Designing a nanobody against an FBD domain-containing protein from Brassica cretica

Target sequence: MSHLEIFEWRHYNGTDQEREAAKYILGNASCLKKASFYSKSARKRDILKELESVARGSKTCMLVFE

Starting nanobody, numbered sequentially along the chain: QVQLQESGGGLVQAGGSLRLSCAASRSDFSILIANWYRQPPGMQRELVATIASDGSTYYADSVKGRFTISRDRARNTVYLQMNSLKPEDTGVYYCNALLYNLLDYYAEMYWGQGTQVTVSS

Modelled complex:
């Protein structure tokens, strides 16, 4: 996990359980340069806002949400 | 390609115990979070227990103190220890997990096919 530089999540729905996993990954991946989350949910704007508030272990990590 | 494989279900007397297992079928996938759901006869599927990536756990009120979810990282397997079983615990138990691919660096949710648990009075 700590050596991870690129991460993507396929079919992210923003459930509480998914958000907890995202918090763990983003908080512990100190080398992460890019994290991509792909969602087809009708709640995409809300999901993006929730995801943007998550603390990141990597200060240079680019968050991509599609 | 990758599958979640449940085992450990069966018929047990009330007050007995069972341990369910859920394993990822490929070693290039890691279990990040795992859930156990159950579907009682004629009812909707309900969440029973969760183990998060950091090892923290959550339990439905109906199973707290009786069920324990755990993870064996070496075996890439999640367990549900079910003690003090009651007839109302009867149902099909499903593993649901976020699997992370170590080679391609992606995550996705998967469901197992389920294992039957029957608790007789």
């Amino acid at each position: 996990m700590s050596h991870l530089e690129i991460f993507e999540w396929r079919h992210y729905n923003g459930t509480d359980q998914e958000r907890e996993a995202a918090k763990y990954i983003l908080g512990n991946a100190s080398c992460l340069k890019k994290a991509s989350f792909y969602s087809k949910s009708a709640r995409k704007r809300d999901i993006l806002k929730e995801l943007e508030s998550v603390a990141r272990g990597s200060k240079t990590c680019m968050l991509v949400f599609e | 390609q990758v599958q979640l494989q449940e085992s450990g279900g069966g018929l047990v007397q009330a007050g007995g115990s069972l341990r369910l297992s859920c394993a990822a079928s490929r070693s290039d996938f890691s279990i990040l979070i795992a859930n156990w759901y159950r579907q009682p006869p004629g009812m909707q599927r309900e969440l029973v227990a969760t183990i998060a990536s950091d090892g923290s756990t959550y339990y439905a009120d109906s199973v707290k103190g009786r069920f324990t979810i755990s993870r064996d990282r070496a075996r890439n397997t999640v367990y549900l220890q079910m003690n003090s079983l009651k007839p109302e615990d009867t149902g099909v138990y499903y593993c649901n997990a976020l699997l992370y691919n170590l080679l391609d660096y992606y995550a996705e949710m998967y469901w197992g096919q389920g294992t039957q648990v029957t608790v007789s009075s």

All structures and binding outcomes here are computer predictions, not laboratory measurements.

1. Is mutating the nanobody's Ser53 to Leu (CDR2) and Tyr105 to Gly (CDR3) a gain, a loss or neutral for predicted binding? Result: Neutral. The starting design has no reliable modelled pose. In the mutant, Leu53 rests on target Ala21 and Tyr24, and Gly105 makes a backbone hydrogen bond with target Glu8, but these contacts bring no clear advantage. The starting design remains the template, the best design so far.

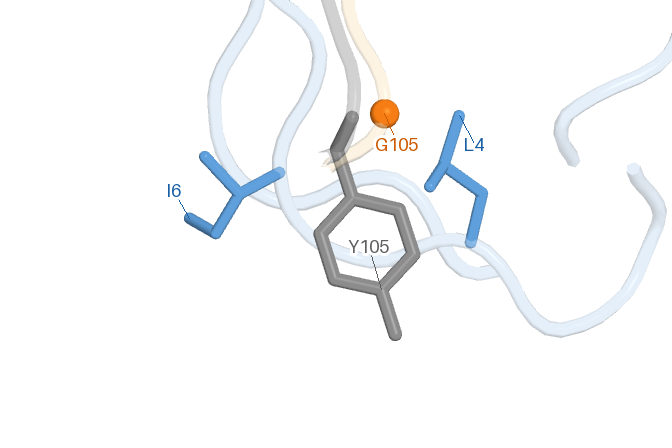
Tyr105 to Gly near target Leu4 and Ile6, with the old side chain gray, the new one orange and target residues blue. Throughout, dashed lines are the polar contacts of just the one model drawn; the discussion ignores those that don't recur across predictions.

2. True or false: mutating Ile33 to Phe in CDR1 loosens predicted binding? Result: False; it becomes much tighter. Where the pose was uncertain, Phe33 now lies against Glu20 and Ala21 on a target helix. A broad, flat ring probably covers the surface around the small alanine better than branched isoleucine can. This mutant becomes the template.

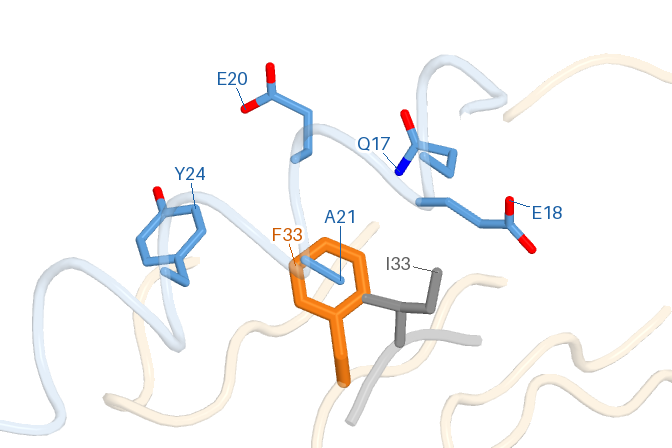
Ile33 to Phe, with target Gln17, Glu18, Glu20, Ala21 and Tyr24.

3. Does Tyr100 to Leu in CDR3 make predicted binding tighter, looser or the same? Result: Looser. Both side chains touch Phe7 on a target strand, but leucine gives up the pairing of aromatic rings, which may matter. Nanobody Phe33 also shifts from target Glu20 toward Gln17 and Glu18. Tyr100 stays.

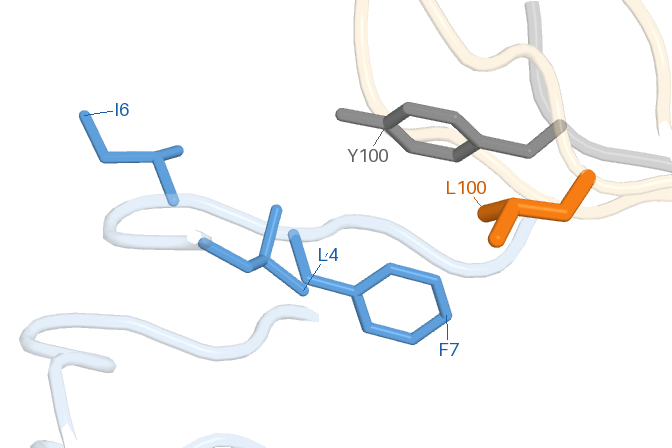
Tyr100 to Leu, with target Leu4, Ile6 and Phe7.

4. Would you label Ala107 to Thr in CDR3 a predicted gain, loss or neutral change? Result: A large loss. Ala107 sits against target Phe7 while its backbone hydrogen-bonds to the backbone of target Glu8 and Arg10. The mutant has no dependable pose, perhaps because branched threonine crowds this close approach of the chains. Ala107 stays.

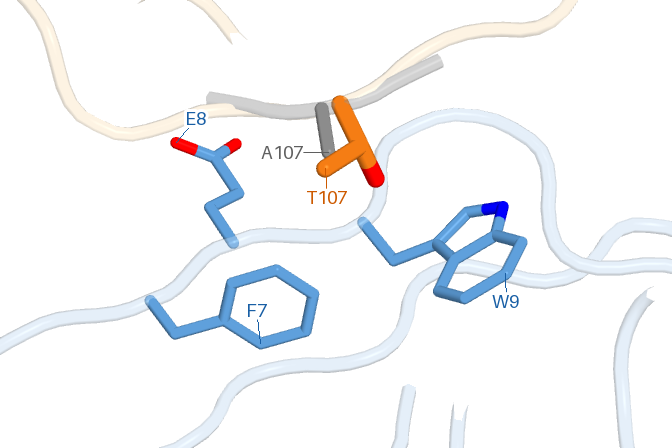
Ala107 to Thr, with target Phe7, Glu8 and Trp9.

5. True or false: with Tyr105 to Trp and Glu108 to Asp in CDR3, the mutant is predicted to bind less tightly than the template? Result: False; it is predicted to bind more tightly. Tyr105 only grazes target Glu8, whereas Trp105 bonds to it backbone to backbone and leans on target Ile6. Asp108 keeps glutamate's contacts with target Arg10 and His11 and adds a hydrogen bond to the His11 backbone. Either mutation could help, and both enter the template.

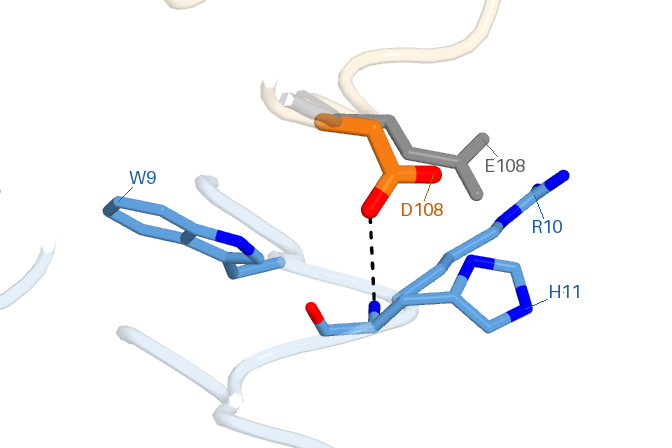
Glu108 to Asp, with target Trp9, Arg10 and His11.

6. What is the verdict on Tyr106 to His in CDR3: tighter, looser or the same in the model? Result: About the same. Either ring lies against target Arg10, so histidine seems an adequate substitute. A new salt bridge from nanobody Asp104 to that arginine brings no evident benefit. The template keeps Tyr106.

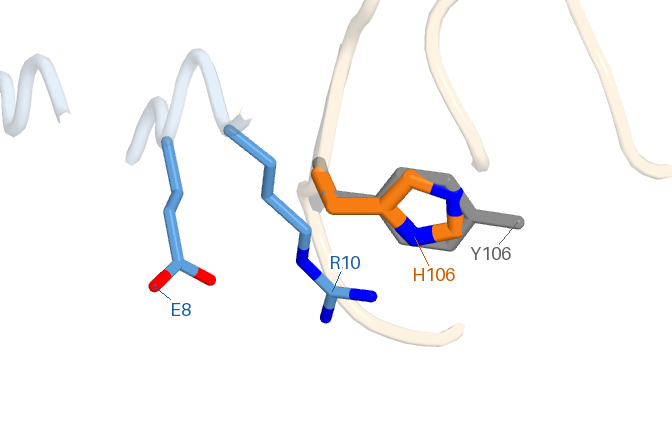
Tyr106 to His, with target Glu8 and Arg10.

7. Is Ala52 to Pro in CDR2 a gain, a loss or neutral for computed binding? Result: A gain. Both residues contact target Tyr24, so the contacts alone do not explain it. Proline restricts the backbone and may hold the loop in a suitable shape against the tyrosine ring. Pro52 joins the template.

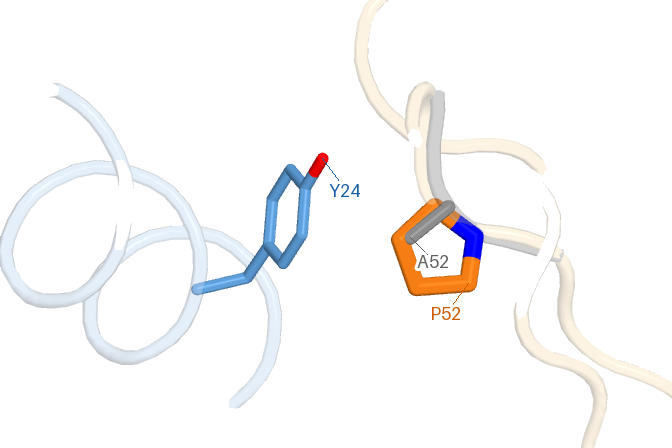
Ala52 to Pro, with target Tyr24.

8. True or false: returning Asp108 to Glu weakens predicted binding? Result: True, and greatly. Glutamate still reaches target Arg10 and His11 but loses the bond to the His11 backbone. Nanobody Trp105 also loses its backbone bond to target Glu8, and nanobody Leu32 and Leu98 leave target Phe7. The charge is unchanged, so the extra length probably unseats the loop. Asp108 stays.

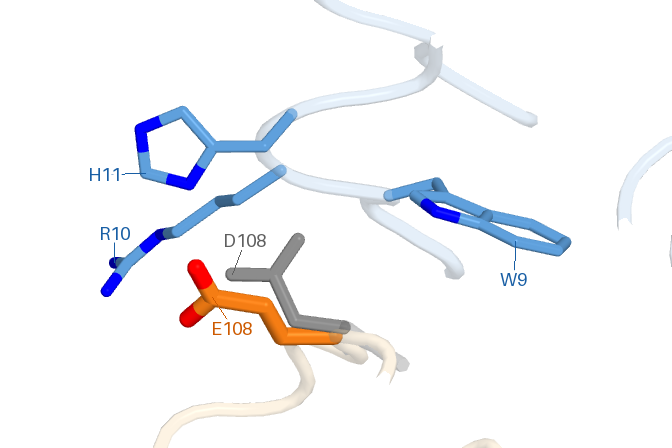
Asp108 to Glu, with target Trp9, Arg10 and His11.

9. Do Tyr106 to Arg and Asp108 to Trp together leave modelled binding tighter, looser or the same? Result: Much looser. The template's contacts with target Arg10 and His11 give way to an uncertain pose. Arg106 may repel the target's arginine, and bulky Trp108 lacks aspartate's hydrogen-bonding carboxylate, but the effects cannot be separated. Neither mutation is kept.

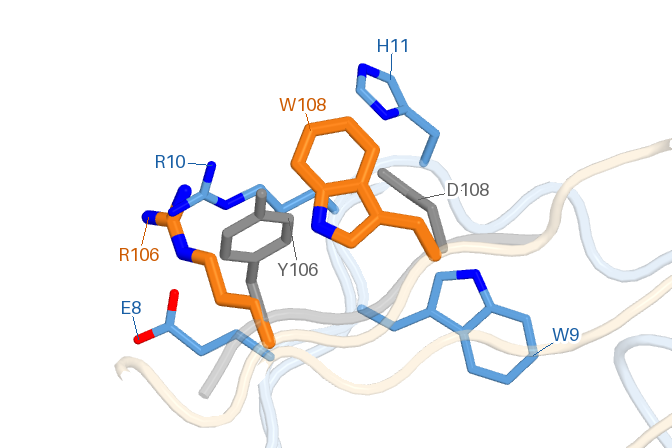
Asp108 to Trp and Tyr106 to Arg, laid onto the template's pose, with target Glu8, Trp9, Arg10 and His11.

10. Does Asp54 to Phe (CDR2) with Met109 to Tyr (CDR3) count as a predicted gain, loss or neutral change? Result: A large loss. Phe54 still touches target Tyr24 but lacks the hydrogen bond made by the Asp54 backbone. Tyr109 gains a hydrogen bond to target Glu18 but gives up methionine's contact with target Trp9. Either larger residue might displace the nanobody, whose Phe33 slips off target Glu20 and Tyr24. The template stands.

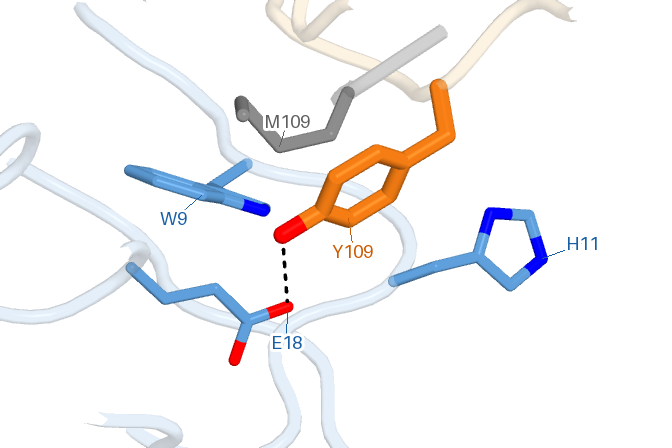
Met109 to Tyr, with target Trp9, His11 and Glu18.

11. True or false: the Thr50 to Ala mutant in CDR2 is expected to bind less tightly than the template? Result: True. Thr50 hydrogen-bonds to target Gln17, while alanine has no hydroxyl and scarcely reaches it. The missing bond is the likely cost. Thr50 stays.

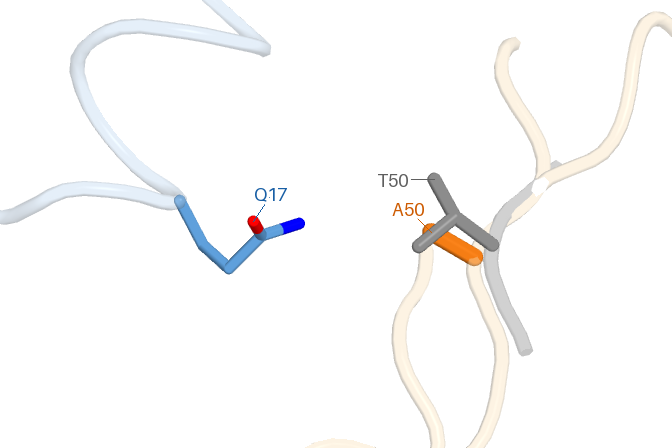
Thr50 to Ala, with target Gln17.

12. Is predicted binding tighter, looser or the same after Pro52 to Leu? Result: Much looser. Leu52 meets target Gln17 and Glu20 instead of Tyr24, and nanobody Phe33 moves off target Glu20 and Tyr24. The longer side chain seems to force a different seating on the helix. Pro52 stays.

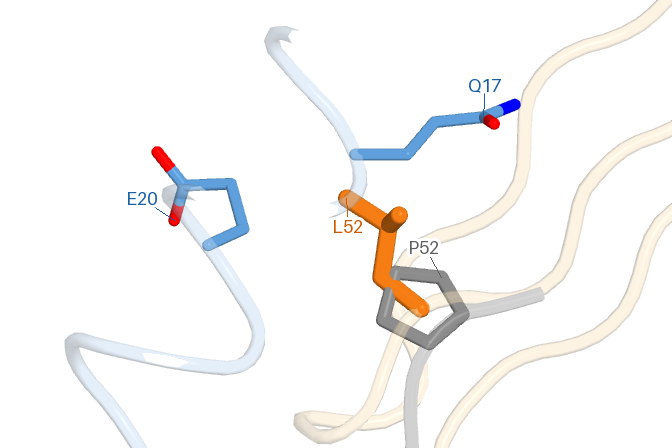
Pro52 to Leu, with the template laid onto the new pose beside target Gln17 and Glu20.

13. How would you label Ser53 to Leu with Asp54 to Ala: predicted gain, loss or neutral? Result: A large loss. Both original residues hydrogen-bond to target Tyr24, Asp54 through its backbone. Leu53 only brushes target Met1, Ala54 hardly touches Tyr24, and nanobody Asn35, Leu47 and Thr50 lose contacts with target Gln17. The polar pair may anchor CDR2, though neither is tested alone. Both stay.

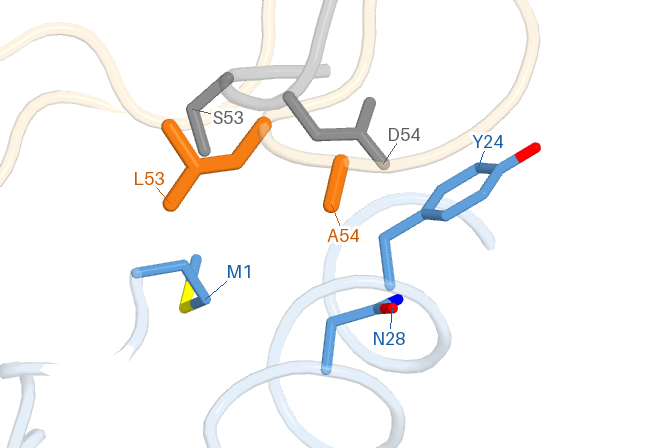
Ser53 to Leu and Asp54 to Ala, with target Met1, Tyr24 and Asn28.

14. True or false: combining Phe33 to Tyr with Asp108 to Glu lowers predicted affinity? Result: True, by a wide margin. Tyr33 keeps target Ala21 and Tyr24 but loses Glu20, while Glu108 loses target Arg10 and the His11 backbone bond. Glu108 alone is already very costly, so this says little about Tyr33. The template is unchanged.

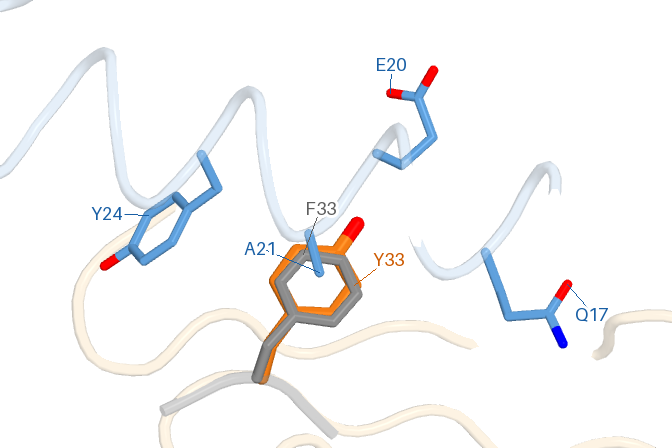
Phe33 to Tyr, with target Gln17, Glu20, Ala21 and Tyr24.

15. What is your verdict on Pro52 to Phe: tighter, looser or the same predicted binding? Result: Much looser. Phe52 still touches target Tyr24, but nanobody Leu32 loses target Phe7 and Ile25, and nanobody Phe33 loses target Glu20. As with leucine, extra bulk here appears to disturb neighbouring contacts. Pro52 stays.

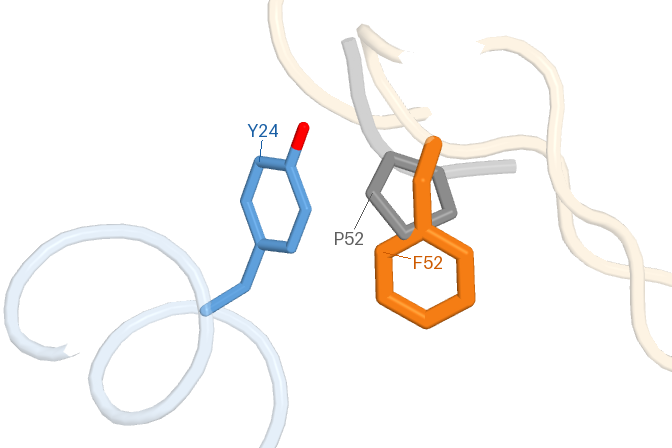
Pro52 to Phe, with target Tyr24.

16. Is Phe33 to Tyr with Trp105 to Gly a gain, a loss or neutral in the model? Result: A loss. Tyr33 keeps phenylalanine's partners on the target helix. Gly105 keeps the backbone bond to target Glu8 but has no side chain to cover target Ile6. That lost nonpolar contact is a plausible cause, though the added hydroxyl may also contribute. Neither mutation is kept.

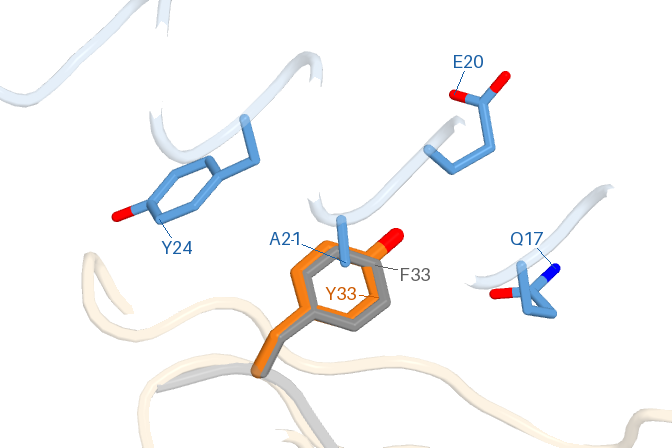
Phe33 to Tyr, with target Gln17, Glu20, Ala21 and Tyr24.

17. True or false: Phe33 to Leu gives weaker predicted binding than the template? Result: True. Leu33 touches target Ala21 and Tyr24 but misses Glu20, and nanobody Asn35 and Leu47 lose target Gln17. Like isoleucine, leucine seems to cover this helix less well than a ring does. Phe33 stays.

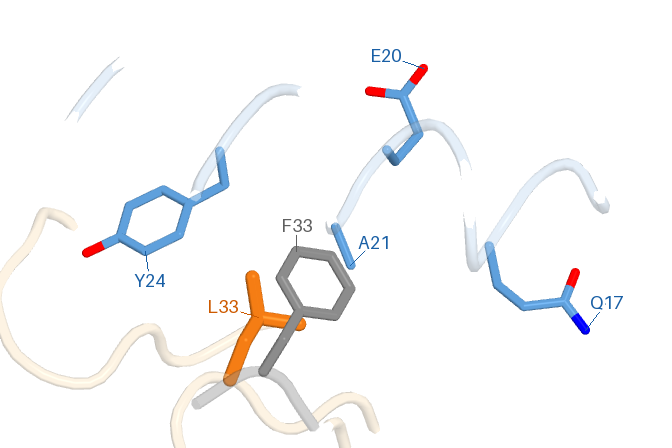
Phe33 to Leu, with target Gln17, Glu20, Ala21 and Tyr24.

The best design is mutant 7, which carries Ile33 to Phe, Ala52 to Pro, Tyr105 to Trp and Glu108 to Asp. It has a confidently modelled interface and is predicted to bind far more tightly than the starting nanobody.

Final sequence: QVQLQESGGGLVQAGGSLRLSCAASRSDFSILFANWYRQPPGMQRELVATIPSDGSTYYADSVKGRFTISRDRARNTVYLQMNSLKPEDTGVYYCNALLYNLLDWYADMYWGQGTQVTVSS

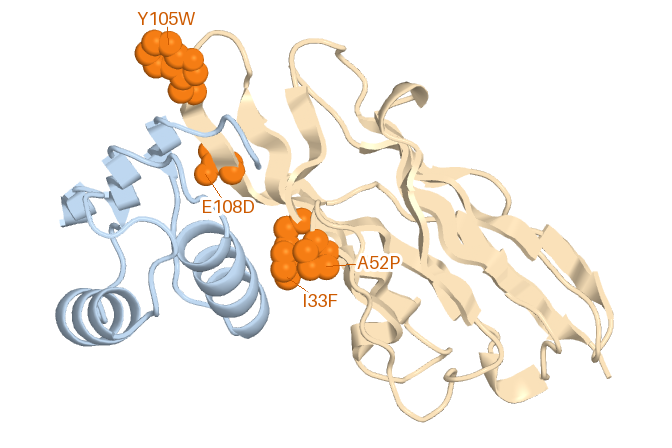
The final complex, with the target pale blue, the nanobody pale orange and side chains that differ from the start as orange spheres.

On the target's helix, the predictions favor an aromatic ring, nanobody Phe33, across Glu20, Ala21 and Tyr24. Target Tyr24 also suits compact Pro52 and hydrogen bonding from Ser53 and the Asp54 backbone, while target Gln17 takes polar partners in Thr50 and Asn35.

Along the target's strand and adjoining loop, they favor CDR3 pairing with the backbone of Glu8 and Arg10. The preferred nanobody side chains are aromatic Tyr100 and small Ala107 against target Phe7, and short, acidic Asp108 at target Arg10 and His11. With less certainty, Trp105 suits target Ile6, Met109 suits target Trp9, and either Tyr or His serves at 106.

The predictions argue against bulk at nanobody position 52, branching at 107, a longer acid at 108, aliphatic replacements at 33 or 100, and stripping the polar side chains from CDR2.